# Mutating a minibinder against a SnoaL-like protein

The target is a SnoaL-like domain-containing protein from Actinomycetes.

Target sequence: MATELTLTQTEEIRRLFALFSHVFDNGEVDALDQVFAADGAIELARTGSVFQGLDAIRKFNLSLGEHSPDHHTVDTVLSVDEDGTVRGRSRYLAILPDGSLHNGDYFDVLVHTEAGWRIAYRRSVPRYPLAGLH

Starting binder: GEEEREEGILIMVDVVLNYIANQGYTNEELWEQLEEFAEENGVELDEISKEEFLALDDIEVARFIYKFEFENAPSAIAFIF

Modelled complex:
Amino acid sequence: MATELTLTQTEEIRRLFALFSHVFDNGEVDALDQVFAADGAIELARTGSVFQGLDAIRKFNLSLGEHSPDHHTVDTVLSVDEDGTVRGRSRYLAILPDGSLHNGDYFDVLVHTEAGWRIAYRRSVPRYPLAGLH
Amino acid sequence: GEEEREEGILIMVDVVLNYIANQGYTNEELWEQLEEFAEENGVELDEISKEEFLALDDIEVARFIYKFEFENAPSAIAFIF
Repeated sequence: MATELTLTQTEEIRRLFALFSHVFDNGEVDALDQVFAADGAIELARTGSVFQGLDAIRKFNLSLGEHSPDHHTVDTVLSVDEDGTVRGRSRYLAILPDGSLHNGDYFDVLVHTEAGWRIAYRRSVPRYPLAGLH
Repeated sequence: GEEEREEGILIMVDVVLNYIANQGYTNEELWEQLEEFAEENGVELDEISKEEFLALDDIEVARFIYKFEFENAPSAIAFIF
């Protein structure tokens, strides 16, 4: 029997993604435990960097300082694998401090904790602008 | 504080180091990218010679690139997420 997300669960996860933007982009690192699981991770696919655990994620967030983009998560598609794993695939649109735009994809693993939904793993895959020599 | 600011710089230098390694760039290729960046942004690449840059180790290269690009195009880091 395939497990499907309810409408309520879907809306809770979309709210979680909105909360990520408010918390992360504003540098509210103490609130990142409301977004990421305690053992959660962010992977930057273009660099191969992985920030494992809330401490590492908080430090990464702080390292961006005034250069942090504003992220808007859109076009979210949620699914449940046959083993019960909940996954998200979203497009992000980011506005840079200089007003320019970039975008990419989030490939997320989501878990439901006693405190609600959390991102267990976020793989961030930039799209435009492309990497390479300038 | 000062301690947290230093840690943040080291984290971002490590991100740049990982980017370089993931792309497989040599110091020669990175120098070419720096020259293009400097030309495109109308800035001088005069705080280090090519010879000095090519002699840098991986960490030193990443630190220089981070500092130079952030001083001249702070949004450059956005390419990574």

All structures and binding changes here are computational predictions, not experimental observations.

## Mutant 1: G8Y/N22R

In the binder's first helix, G8 only grazes target S63, while N22 rests on target T47 and hydrogen-bonds to the R46 backbone. What G8Y/N22R produces is tighter predicted binding, so it becomes the working design. Y8 lies against target L62 and S63, and R22 keeps T47 without the hydrogen bond. Tyrosine plausibly covers surface that glycine leaves bare, though either mutation could be responsible.

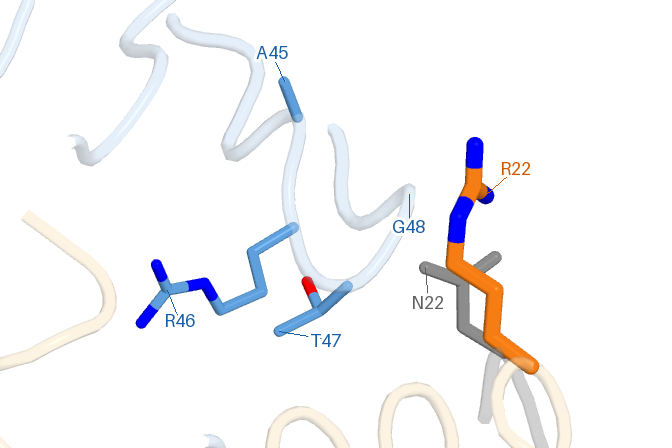
N22R beside target A45 to G48, with the old side chain gray, the new one orange and target residues blue. Throughout, dashed lines are the polar contacts of just the one model drawn; the text follows the consensus of the predictions, so the two can differ.

## Mutant 2: E69V

Binder E69, in helix 4, brushes target L133 and H134. The E69V variant is modelled as the stronger binder and is carried forward. V69 settles against target L133, as does binder Q33, which also hydrogen-bonds to its backbone. A small nonpolar group probably suits this leucine better than a carboxylate does.

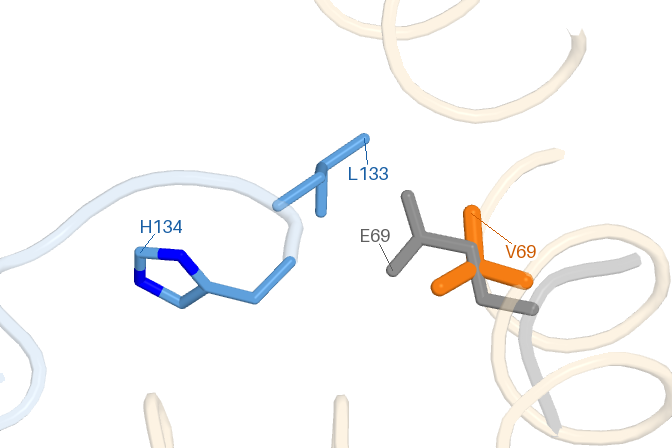
E69V with target L133 and H134.

## Mutant 3: Q33E

Binder Q33, in helix 2, touches target L133 and bonds to its backbone. With Q33E installed, the binder is expected to be inferior. E33 keeps the L133 contact but bonds to target H134 instead, and binder V69 loses L133. A charge beside this leucine may cost more than the new bond returns.

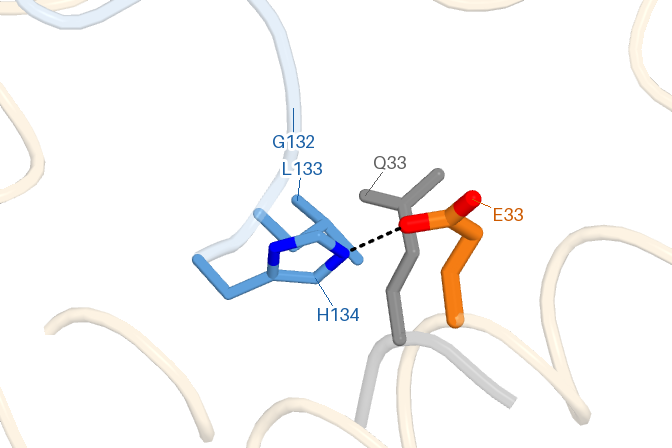
Q33E with target G132, L133 and H134.

## Mutant 4: Y25Q

Y25, in a binder loop, skims target A131 and G132. On this prediction, Y25Q would make binding weaker. Q25 finds no lasting contact, and binder Q23 loses a hydrogen bond to the target R46 backbone. The ring may help by positioning its neighbours.

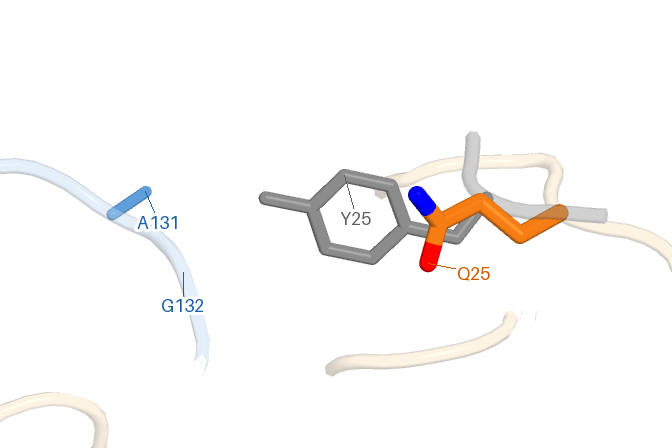
Y25Q near target A131 and G132.

## Mutant 5: E7M/F81I

Binder E7, in helix 1, forms a salt bridge with target K59. The binder's terminal F81 touches target F60, L64 and P69, and its backbone bonds to Y92 and S124. E7M/F81I yields tighter computed binding and becomes the working design.

M7 lies along target K59, and I81 moves to target L44. Elsewhere, binder Y19, E40 and I65 gain target A131, H134 and L133, respectively, while binder Q33 loses its backbone partner for hydrogen bonding. A smaller terminal residue may let the binder seat better, but the two mutations' effects cannot be separated.

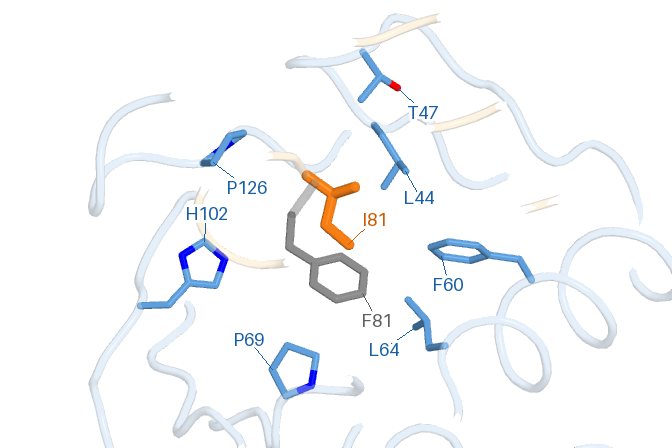
F81I with target residues including L44, F60, L64 and P69.

## Mutant 6: Q33E/I81F

Binder Q33 rests on target L133, and binder I81 on target L44. The Q33E/I81F variant is predicted to be a much weaker binder than the working design. E33 keeps L133 and F81 adds target F60 and L64, yet binder Y19, L34 and F37 lose contacts with the target's tail. Q33E was already unfavorable alone, so the ring's share is uncertain.

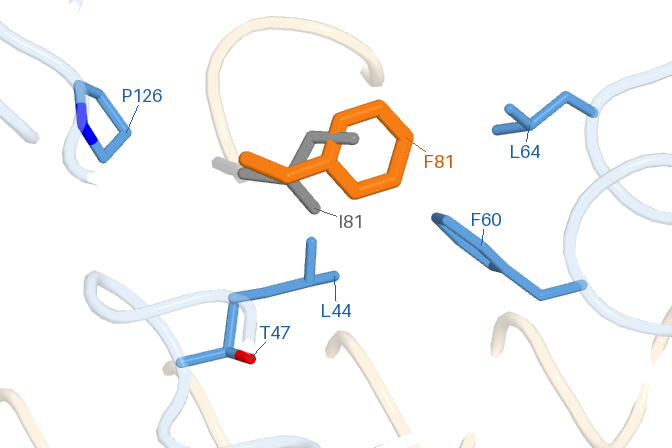
I81F with target L44, T47, F60, L64 and P126.

## Mutant 7: R22Y/I77L

Binder R22 now bonds to the target A45 backbone and touches T47, while binder I77, in helix 5, meets target L64 and H67. With R22Y/I77L installed, the modelled binder is markedly inferior. Y22 spreads over target R46, T47 and G48 without the hydrogen bond, and L77 has no stable contact. Either the lost bond or leucine's different branching could explain the drop.

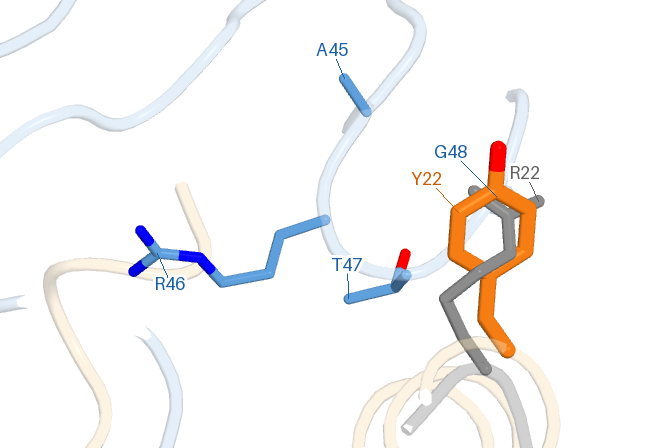
R22Y with target A45, R46, T47 and G48.

## Mutant 8: N18L/F79W

Binder N18, in helix 1, touches target T47 and hydrogen-bonds to S49. Binder F79, in helix 5, contacts target P129, G132 and H134, with backbone bonds to R46 and G132. On this prediction, N18L/F79W would make binding far weaker. No reliable bound arrangement emerges, so any explanation is tentative: leucine cannot replace asparagine's side-chain hydrogen bond, and tryptophan may be too large.

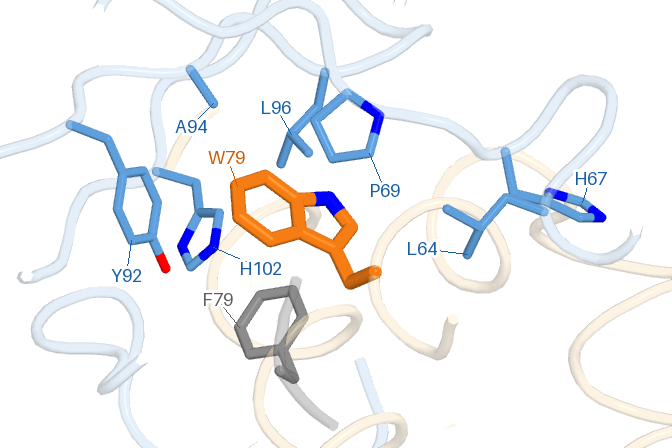
F79W, overlaid on the working design's pose, with target residues including L64, H67, L96 and H102.

## Mutant 9: A78K/I81R

Binder A78, in helix 5, nestles against target L96, H102 and P129 and bonds through its backbone to R46. Binder I81 touches target L44. The result of A78K/I81R is a steep fall in predicted binding. Again the model cannot place the binder with confidence. Long, charged side chains are probably hard to accommodate in these largely nonpolar sites.

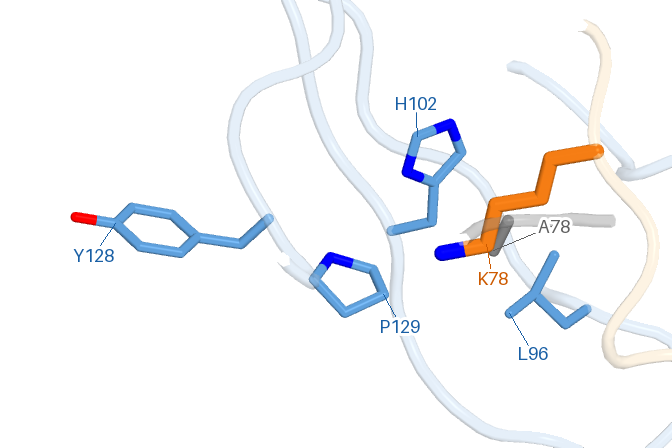
A78K, overlaid on the working design's pose, with target L96, H102, Y128 and P129.

## Mutant 10: Q23N/F70M

Binder Q23, in helix 1, lightly touches target R46 and A131, and binder F70, in helix 4, leans on target H67. The Q23N/F70M variant is computed to be the weaker binder. N23 only grazes R46, while M70 keeps H67. A flat ring may suit that histidine better than a flexible chain, although the shortening at position 23 could also matter.

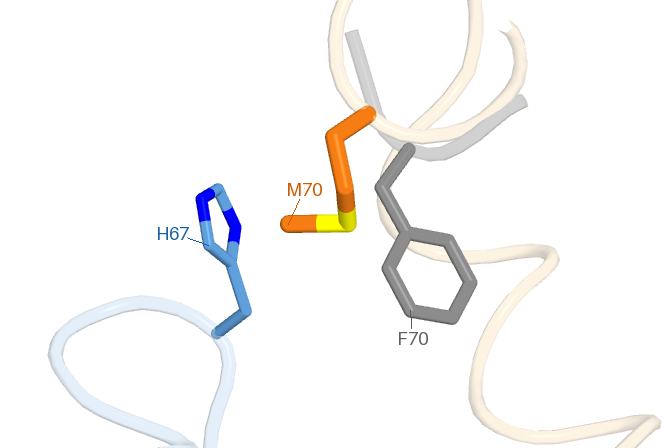
F70M with target H67.

## Mutant 11: L17A

Binder L17, in helix 1, has no persistent target contact. With L17A installed, the binder is expected to be far inferior. A17 makes no contact either, but distant binder residues shift: E40 and S75 lose hydrogen bonds to target H134 and D98. Direct contacts do not explain the result; leucine may support the binder's own fold.

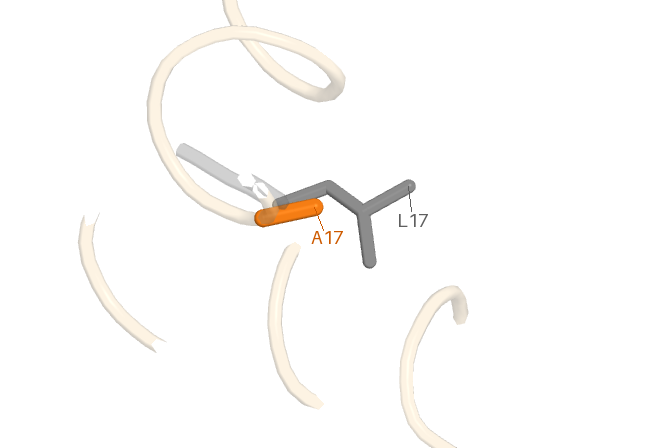
L17A, with no target residue close enough to draw.

## Mutant 12: Q33R/A78F

Binder Q33 touches target L133, and binder A78 sits among target L96, H102 and P129. On this prediction, Q33R/A78F would weaken binding greatly. R33 hardly reaches L133. F78 keeps L96 but turns toward target L64, H67, S68 and P69, and the backbone bond to R46 disappears. The ring may not fit alanine's niche, though arginine could share the blame.

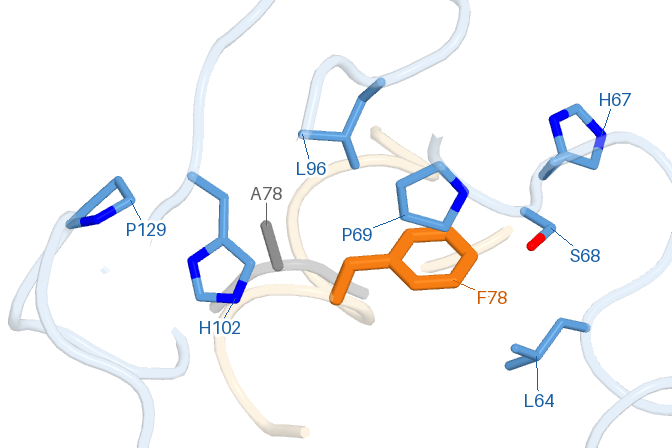
A78F with target residues including L64, H67, L96, H102 and P129.

## Mutant 13: I80L

Binder I80, in helix 5, skirts target R46, T47, G132 and L133. I80L gives weaker modelled binding. L80 makes firmer contact with T47, but binder Y19 loses target A131 and its bond to the G132 backbone, and binder Q33 loses L133. The altered shape seems to trade a local gain for a looser hold on the target's tail.

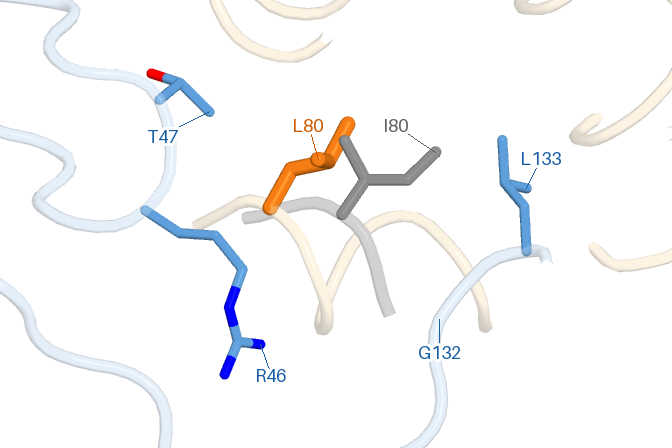
I80L with target R46, T47, G132 and L133.

## Mutant 14: I11V

Binder I11, in helix 1, fits against target F51, K59 and S63. The I11V variant is predicted to be much the weaker binder. V11 retains F51 and S63 but loses K59, and binder F37 and E40 release target H134. Isoleucine's extra carbon probably completes a close fit that steadies the wider interface.

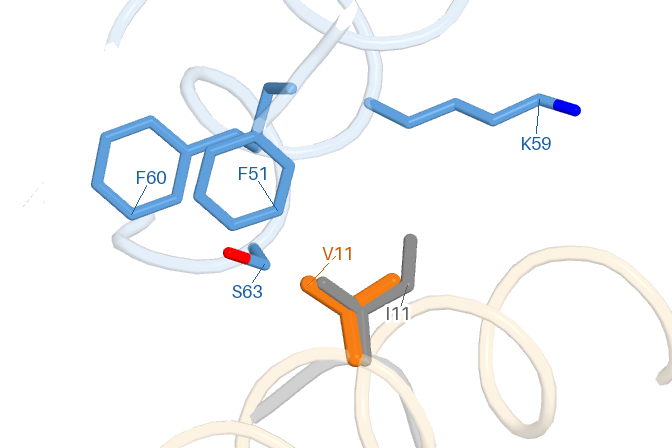
I11V with target F51, K59, F60 and S63.

## Mutant 15: I77Y/F79W

Binder I77 meets target L64 and H67, while binder F79 contacts target P129, G132 and H134 and makes two backbone bonds. With I77Y/F79W installed, the computed binder is greatly inferior. Y77 exchanges H67 for target P69. W79 touches only target L133, with both bonds gone. Two enlarged side chains may push helix 5 out of position.

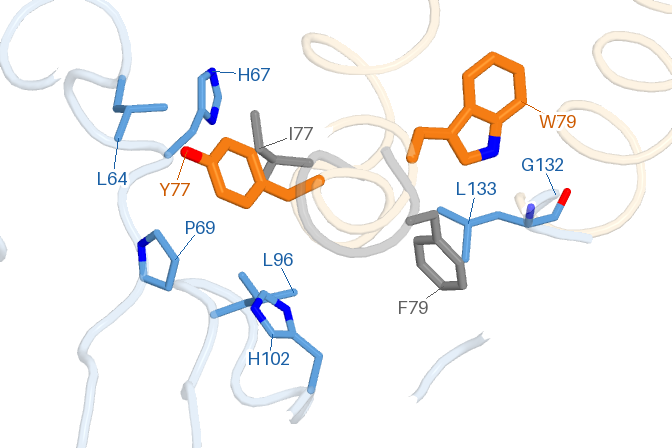
I77Y/F79W with target residues including L64, H67, P69, G132 and L133.

## Mutant 16: Y8H/L34F

Binder Y8 covers target K59, L62 and S63, and binder L34, in helix 2, touches target L133. On this prediction, Y8H/L34F would make binding far weaker. H8 retains only S63, F34 scarcely meets L133, and binder I11 loses target F51. Histidine may be too small and polar, or phenylalanine too bulky.

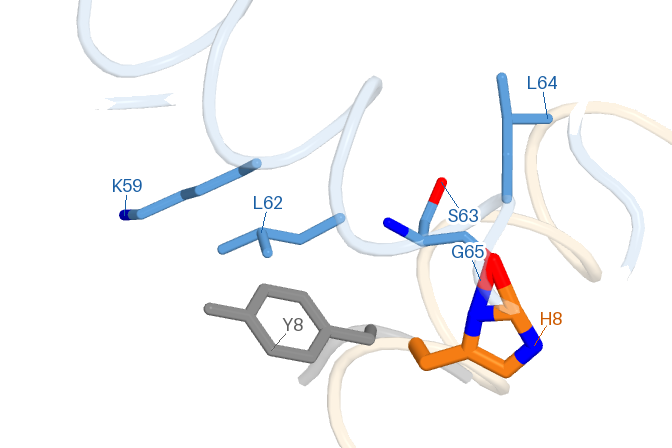
Y8H with target K59, L62, S63, L64 and G65.

## The resulting design

The best design overall is mutant 5, carrying E7M/G8Y/N22R/E69V/F81I. It is predicted to bind far better than the starting binder, with a confidently modelled interface.

Final binder: GEEEREMYILIMVDVVLNYIARQGYTNEELWEQLEEFAEENGVELDEISKEEFLALDDIEVARFIYKFVFENAPSAIAFII

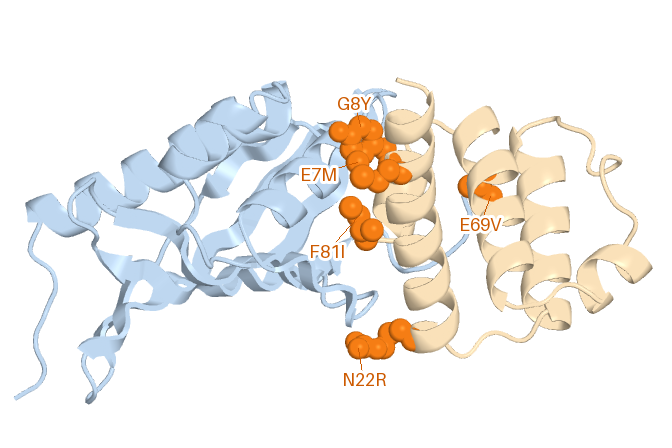
The final complex, with the target pale blue, the binder pale orange and the mutated side chains as orange spheres.

## What this target wants

On binder helix 1, the predictions favor substantial, mostly nonpolar side chains: M7, Y8, I11 and M12 cover target F51, K59 and L62 to L64. Isoleucine at 11 has the most direct support. Further along, binder N18, Y19 and R22 supply hydrogen bonds to target S49 and the G132 and A45 backbones.

Around target L133, the predictions favor uncharged neighbours, namely binder Q33, L34, I65 and V69, with binder F37 and E40 at target H134. At the binder's C-terminus they favor a close fit: branched I77, small A78, aromatic F79, and isoleucine at 80 and 81. Several of these preferences rest on paired mutations and are less certain.

The changes to avoid, on these predictions, are charge at binder position 33, extra bulk or charge at 77 to 81, and trimming I11, L17 or Y25, even though the last two make little or no target contact.